Nanobody design against an alphaproteobacterial response regulatory domain

A phenylalanine stands out on one helix of the target, a response regulatory domain-containing protein from Alphaproteobacteria. It shares that helix with aliphatic side chains and glutamates, close to a strand, a short loop and a second helix.

Target sequence: MESIDLAQRRILVVEDEPLLAFDIIEQIEAHNGVALGPVTTLEAGLKALSEMHPDAAIINIHLGPKLVYELADRLLDQEVPFIFASSELRQDIPDRYNSVPLHAKPIDMVKAAAGLMKHGAAQAGE

Starting nanobody: QVQLQESGGGLVQAGGSLRLSCAASGSVSGDYYMGWYRQAPGKQREFVAISFGHYNGPAGSVKGRFTISRDNAKNTVYLQMNSLEPEDTAVYYCNVRLGYWVYWGQGTQVTVSA

Predicted structure:
Amino acid sequence: MESIDLAQRRILVVEDEPLLAFDIIEQIEAHNGVALGPVTTLEAGLKALSEMHPDAAIINIHLGPKLVYELADRLLDQEVPFIFASSELRQDIPDRYNSVPLHAKPIDMVKAAAGLMKHGAAQAGE
Amino acid sequence: QVQLQESGGGLVQAGGSLRLSCAASGSVSGDYYMGWYRQAPGKQREFVAISFGHYNGPAGSVKGRFTISRDNAKNTVYLQMNSLEPEDTAVYYCNVRLGYWVYWGQGTQVTVSA
């Protein structure tokens, strides 16, 4: 089984189901990452993004009665790499997120790490 | 801000029992995670047990021997450790996750002699 290293990246976890959130946190920490959260609501996620400046995020699509998409849009705008951790089908996710990896739960961090390690340094002049 | 106070560690013979306590003070409300981690000399810190909402569960090699419980009125989590083995020797740390904030206690030493 391949080993991966999240290199102390600070990864925001947005997940409202406690056992699923804990599973994600354990996998982040087991692969040398820093788990931020978990946060369980859209509003808490938006606040965490603005206050903590995470290096990456793992976000569920359904957060109680709300969908995560306002947060996802801000992550795209701020060029923070993220993945969806969800049972949703790709065809049910808006096309603007076609480049965002979608992973079924439970998450396999070896497979998910590439989407969390994508760097914005590819932009010239920054 | 949250402060954590651990207690209950000490020296015990193999096969014995200890009960650790961790009291959280400060701005704690709503659903938040309380749990225990441990770190043995020369090893990475490892997860032991977590409590949140109605879920209470140990993990890994301590399943069946350790029990976590929580008194929400006192914002206190307990770790009952039974059938202790020398390999359980470690510093045990209380952990609280409140929203996106993570708090750690100073640790309490548990030493299990053969």

All structures and outcomes here come from computation, not from measurement. Residues are numbered sequentially along each chain, without an antibody scheme. Every change is made in the nanobody, on the running best, which at first is the starting design and has no reliable placement on the target.

The first variant puts arginine in place of Phe52 and leucine in place of Tyr55 in CDR2, with leucine for Gly99 and asparagine for Tyr100 in CDR3. Computed binding goes down. Neither design docks convincingly, so contacts cannot say why.

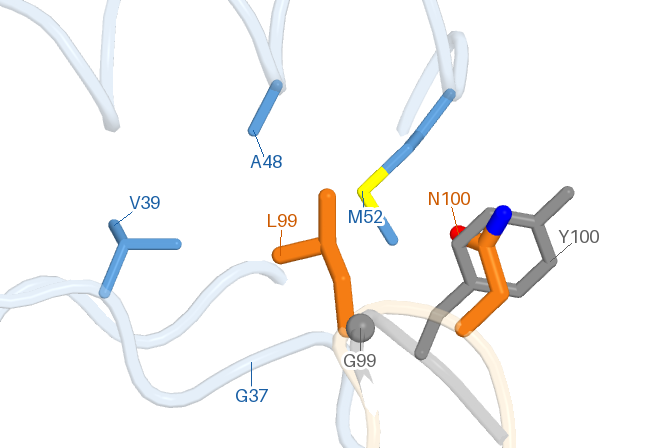
Asparagine for Tyr100 and leucine for Gly99 near target Gly37, Val39, Ala48 and Met52, with old side chains gray, new ones orange and target residues blue. In every panel, a dashed line is a polar contact in that particular model; the description keeps to bonds found in a majority of the models.

With lysine in place of Arg97 and phenylalanine in place of Tyr100, both in CDR3, the modelled interaction gets weaker. Charge and aromatic character are conserved, but the placement remains uncertain.

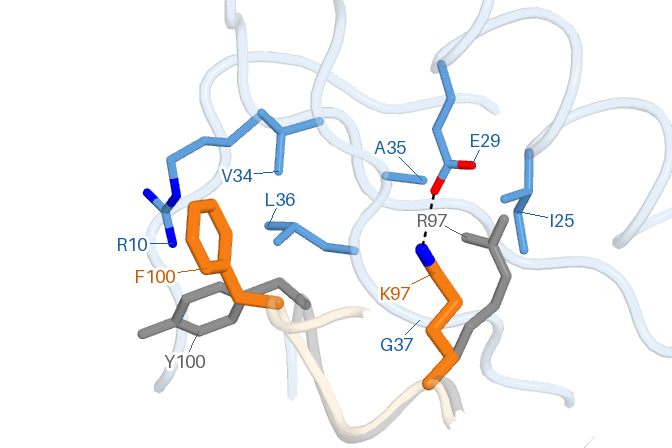
Phenylalanine for Tyr100 and lysine for Arg97, with target Ile25, Glu29 and Leu36.

The next variant has tryptophan in place of Tyr33 in CDR1, tyrosine for Arg97, proline for Tyr100 and phenylalanine for Val102. The predicted effect is negative, with no dependable structure to interpret.

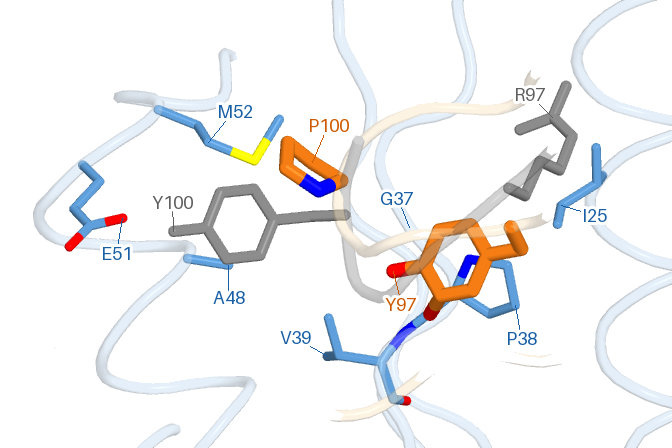
Tyrosine for Arg97 and proline for Tyr100, with target Ile25, Pro38 and Glu51.

Tyrosine in place of Phe52, valine for Arg97 and aspartate for Tyr100 together lower computed binding. CDR3 becomes more acidic, but where it lies is unresolved.

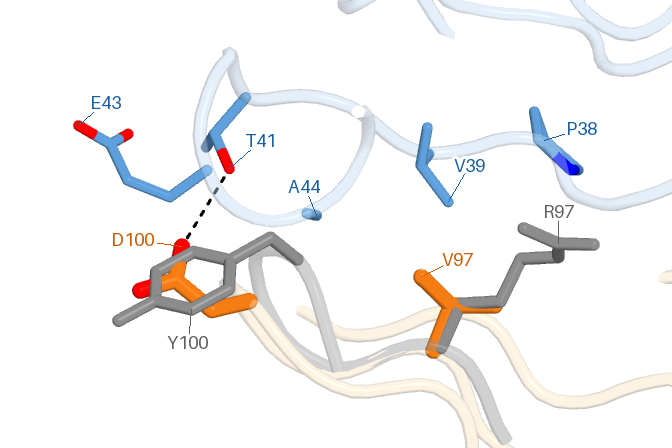
Aspartate for Tyr100 and valine for Arg97, near target Pro38, Val39 and Glu43.

When asparagine goes in place of both Tyr55 and Tyr100, the modelled interaction weakens. Two rings give way to small amides, and the docking stays unsettled.

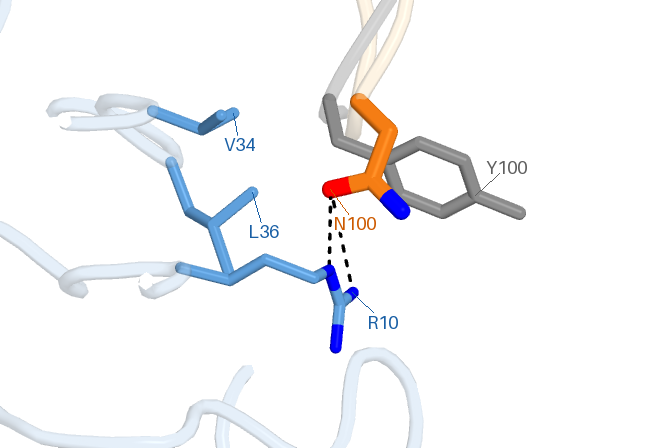
Asparagine for Tyr100, with target Arg10, Val34 and Leu36.

Tyrosine in place of Phe52, tryptophan for Tyr100 and leucine for both Gly99 and Val102 leave computed binding about level. This more hydrophobic CDR3 still yields no clear placement.

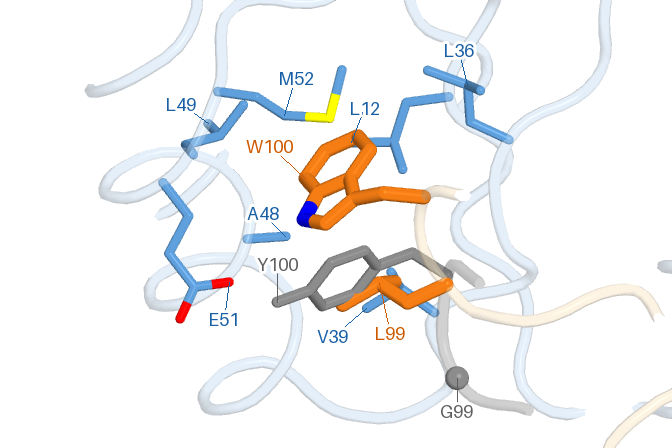
Tryptophan for Tyr100 and leucine for Gly99, near target Leu36, Val39 and Met52.

Another variant combines leucine in place of Tyr33, asparagine for Tyr55, tyrosine for Gly99 and phenylalanine for Tyr100. The predicted effect is roughly neutral and the docking still doubtful, so the starting design remains the running best.

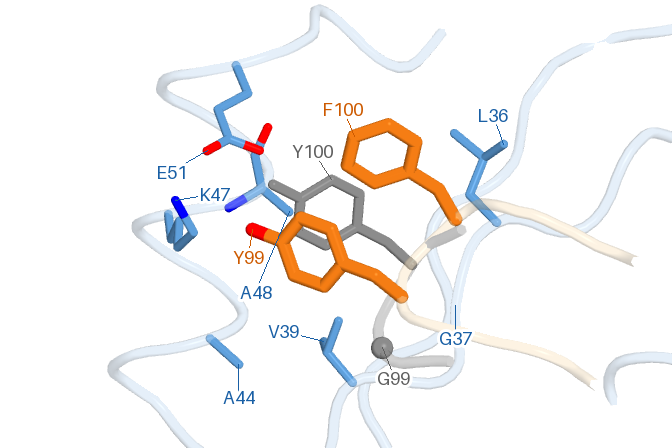
Phenylalanine for Tyr100 and tyrosine for Gly99, with target Val39, Ala48 and Glu51.

With aspartate in place of Tyr32 in CDR1 and threonine in place of Tyr55 in CDR2, the modelled interaction gets much stronger, and both changes are carried forward. Neither new residue keeps a contact with the target, so the benefit may be indirect, perhaps through loop shape, and cannot be assigned to either alone.

The nanobody now has a defined position. Its Tyr33, Ile50 and Phe52 gather around target Pro18 and Phe22, the helix phenylalanine. Its Arg97 forms a salt bridge with target Glu29, and its Tyr100 reaches the second helix.

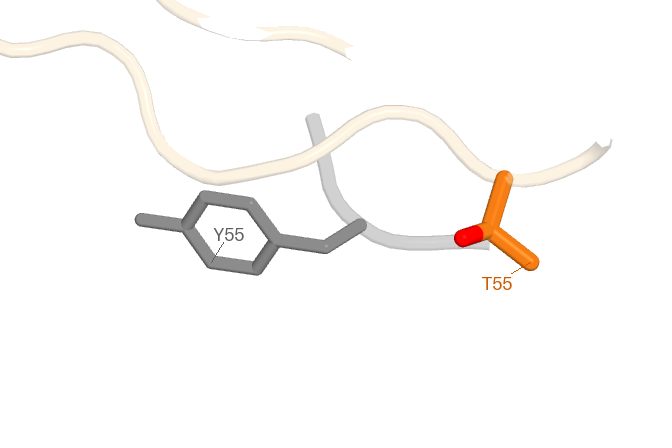
Threonine for Tyr55, with no target residue near enough to draw.

Aspartate in place of Tyr33, phenylalanine for Arg97 and proline for both Phe52 and Val102 make the modelled interface deteriorate sharply. The defined position is lost. In the running best, Tyr33 rests against target Pro18, Phe22 and Pro38, while Arg97 supplements its salt bridge with hydrogen bonds to the backbone of target Ala35 and Gly37. Aspartate probably suits that nonpolar patch poorly, and phenylalanine cannot supply arginine's polar bonds, though the prolines could also distort the loops.

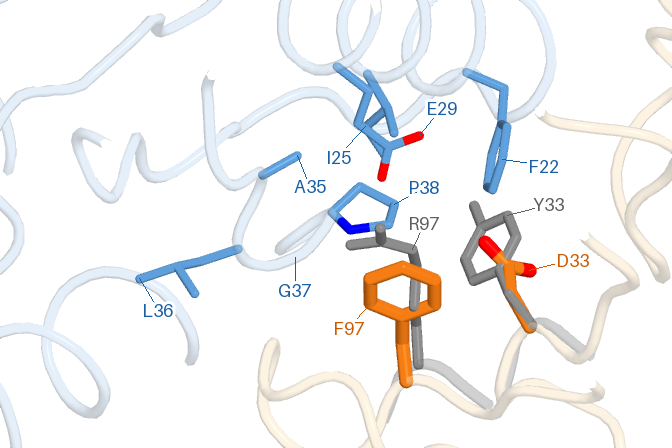
Phenylalanine for Arg97 and aspartate for Tyr33, overlaid on the earlier complex with target Phe22, Glu29 and Pro38.

With glycine in place of His54, aspartate for Gly99 and tryptophan for Tyr100, computed binding goes down. Position 54 makes no lasting contact, and position 99 only grazes the target loop, before and after. Tryptophan keeps tyrosine's packing against target Ala48, Glu51 and Met52 and adds Lys47, but loses the hydrogen bond to Glu51. Nanobody Tyr33 also slips off target Pro18 and Pro38, while nanobody Phe52 and Thr55 pick up target Pro38 and Leu19, respectively. These gains apparently fail to cover the losses.

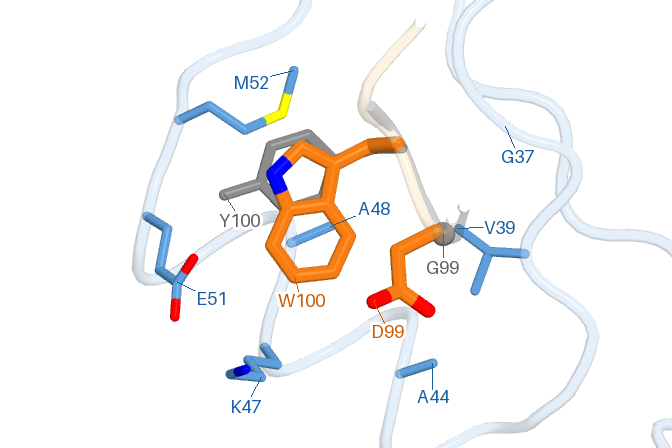
Tryptophan for Tyr100 and aspartate for Gly99, with target Lys47, Ala48, Glu51 and Met52.

Tyrosine in place of Pro58 in CDR2, paired with aspartate for Gly99, has a negative predicted effect. The proline lies against target Leu19, whereas the tyrosine finds no stable partner, and nanobody Tyr33 loses target Phe22. Position 99 keeps the same light contacts, so lost helix packing is the likelier cause.

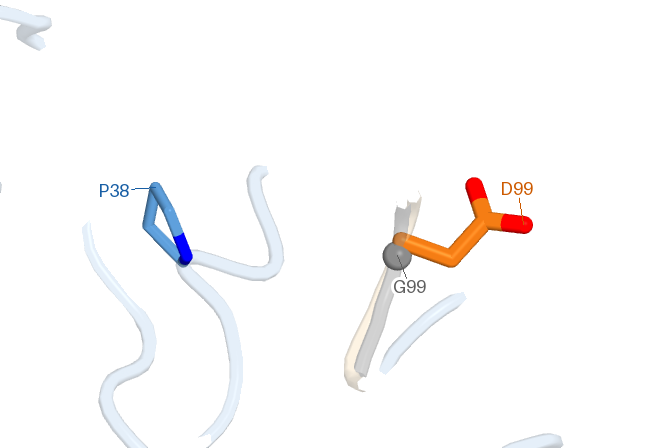
Aspartate for Gly99 beside target Pro38.

The next variant carries leucine in place of Tyr33, serine for Ile50 and tyrosine for Phe52. The modelled interaction gets much weaker, and the docking becomes unreliable. The original residues together cover target Pro18 and Phe22. Removing one ring and adding polarity at the other two positions plausibly breaks up this hydrophobic cluster.

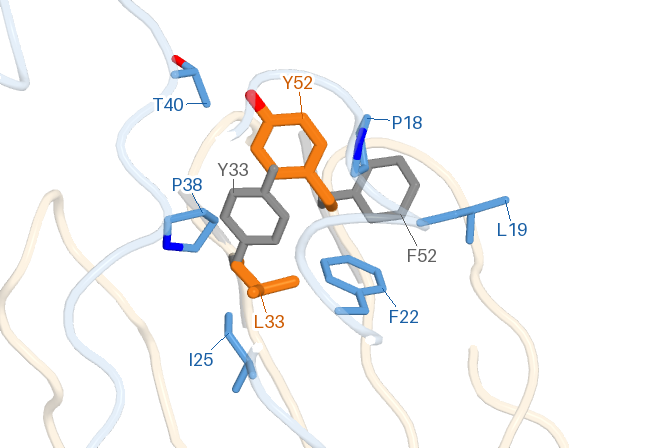
Leucine for Tyr33 and tyrosine for Phe52, with target Pro18, Leu19 and Phe22.

With isoleucine in place of Gly57 in CDR2, leucine for Arg97 and aspartate for Gly99, computed binding falls steeply, and no trustworthy placement remains. The two glycines offer little contact to lose. Leucine, however, can reproduce neither arginine's salt bridge to target Glu29 nor its side-chain hydrogen bonding, which makes it the chief suspect.

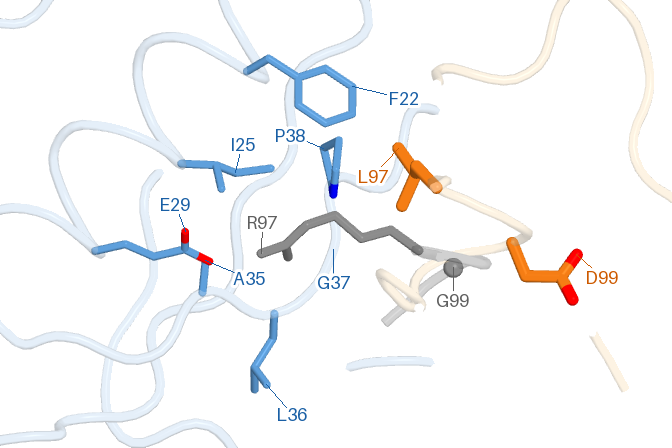
Leucine for Arg97 and aspartate for Gly99, near target Ile25, Glu29, Ala35 and Gly37.

Glycine in place of Phe52 and asparagine in place of Arg97 have a strongly negative predicted effect, again unsettling the docking. Glycine has no ring to lay against target Pro18, and asparagine is uncharged and probably too short to link target Glu29 with the backbone of Ala35 and Gly37. Either loss could be responsible.

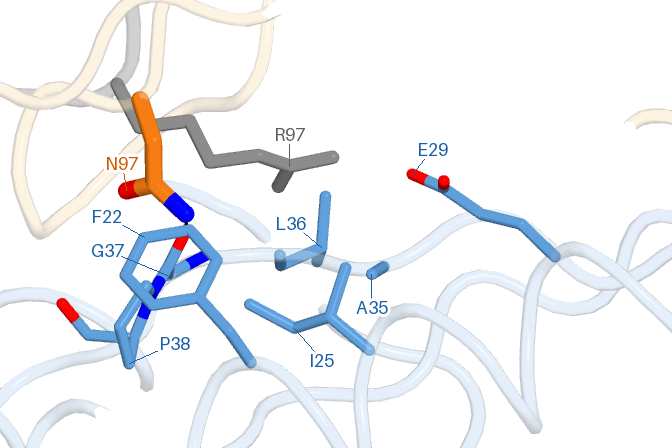
Asparagine for Arg97, with target Ile25, Glu29, Ala35 and Gly37.

With isoleucine in place of Gly57, aspartate for Gly99 and leucine for Trp101, the modelled interface improves, and this variant becomes the running best. Ile57 brushes target Leu19, which glycine does not, and Asp99 adds a light touch on target Ala44. Position 101 has no persistent contact either way. Nanobody Tyr33 gains a hydrogen bond to the backbone of target Pro18. Ile57 and Asp99 also occur in the Leu97 variant, which strengthens the case for Arg97, although Leu101 prevents a clean comparison.

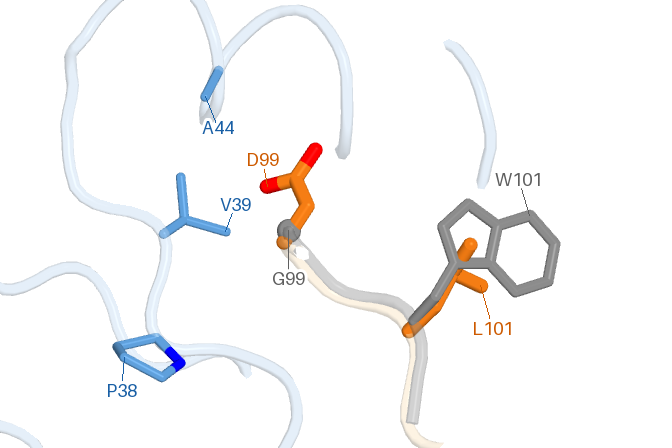
Aspartate for Gly99 and leucine for Trp101, with target Pro38, Val39 and Ala44.

Another variant puts proline in place of Gly30 in CDR1, with glycine for His54, tyrosine for Pro58 and valine for Leu98. Computed binding goes up, and all four changes are kept. None of these positions holds a target contact before or after, so the effect looks indirect. Nanobody Ile57 settles against target Leu19, framework Tyr37 moves its hydrogen bond and packing from target Glu29 to Glu26, and nanobody Tyr33 gives up packing against target Pro18. Pro58 has already left Leu19 before this change, which may explain why tyrosine is now tolerated.

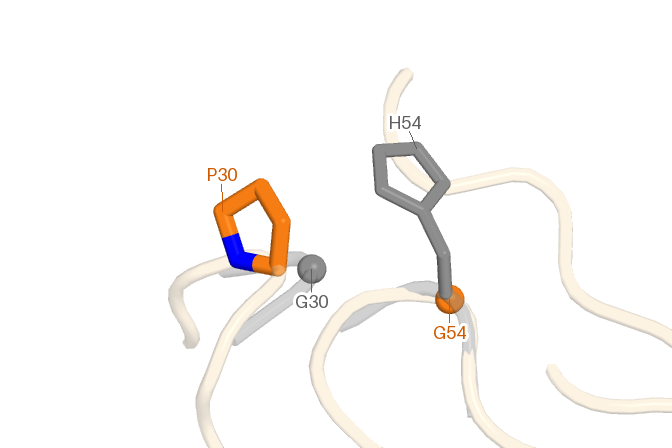
Proline for Gly30 and glycine for His54, with no target residue near enough to draw.

Arginine in place of Tyr33 and glycine in place of Phe52 make the modelled interaction far weaker, leaving the placement uncertain. In the running best, these two rings cover target Pro18, Leu19, Phe22 and Pro38 between them. A charge and a gap are probably poor partners for so nonpolar a surface.

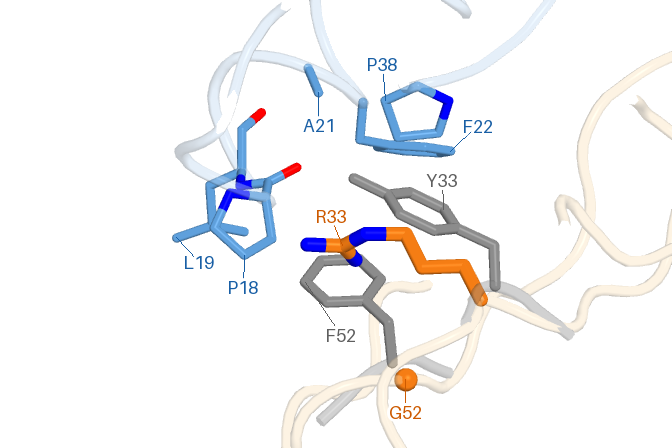
Arginine for Tyr33 and glycine for Phe52, overlaid on the earlier complex with target Pro18, Leu19, Phe22 and Pro38.

With glycine in place of Asp99 and tryptophan in place of Tyr100, computed binding is essentially unchanged, and the running best stands. Glycine loses the light touch on target Ala44. Tryptophan keeps the packing on the second helix and trades the hydrogen bond to target Glu51 for contact with target Leu36, suggesting that this bond is replaceable.

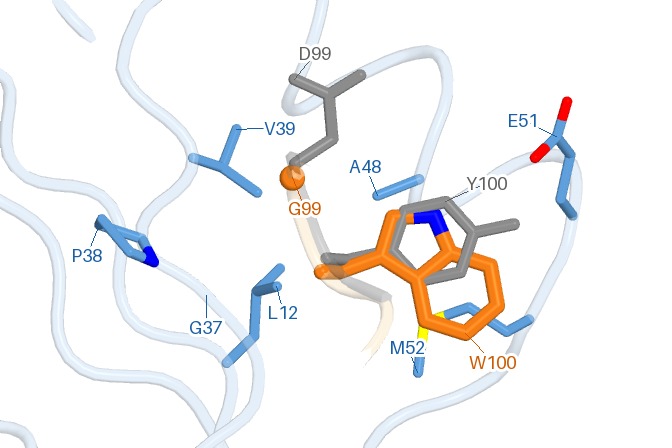
Tryptophan for Tyr100 and glycine for Asp99, with target Val39, Ala48, Glu51 and Met52.

The best design overall differs from the start by Pro30, Asp32, Gly54, Thr55, Ile57, Tyr58, Val98, Asp99 and Leu101. Its predicted binding is far stronger, and its interface is modelled with confidence.

Final nanobody: QVQLQESGGGLVQAGGSLRLSCAASGSVSPDDYMGWYRQAPGKQREFVAISFGGTNIYAGSVKGRFTISRDNAKNTVYLQMNSLEPEDTAVYYCNVRVDYLVYWGQGTQVTVSA

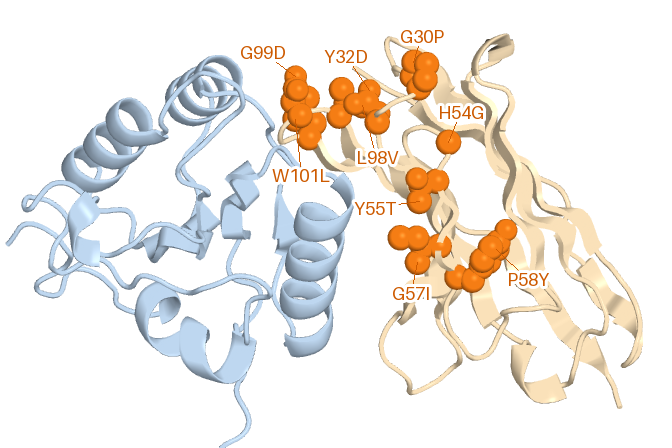
The final complex, target pale blue and nanobody pale orange, with side chains that differ from the start as orange spheres.

The predictions favor a hydrophobic cover for target Pro18, Leu19 and Phe22, made of nanobody rings at 33, 47 and 52 and isoleucines at 50 and 57. They favor arginine at 97 to join target Glu29 to the backbone of Ala35 and Gly37, and a large aromatic at 100 against target Ala48, Glu51 and Met52. Nanobody Tyr37 adds a hydrogen bond to target Glu26, and Val102 lies against target Leu36. Asp32 and Thr55 are worth keeping as a pair, despite their lack of lasting contacts. The changes to avoid are replacing Arg97 and putting charged, small or polar residues into the hydrophobic cover, though each of these is tested only alongside other changes.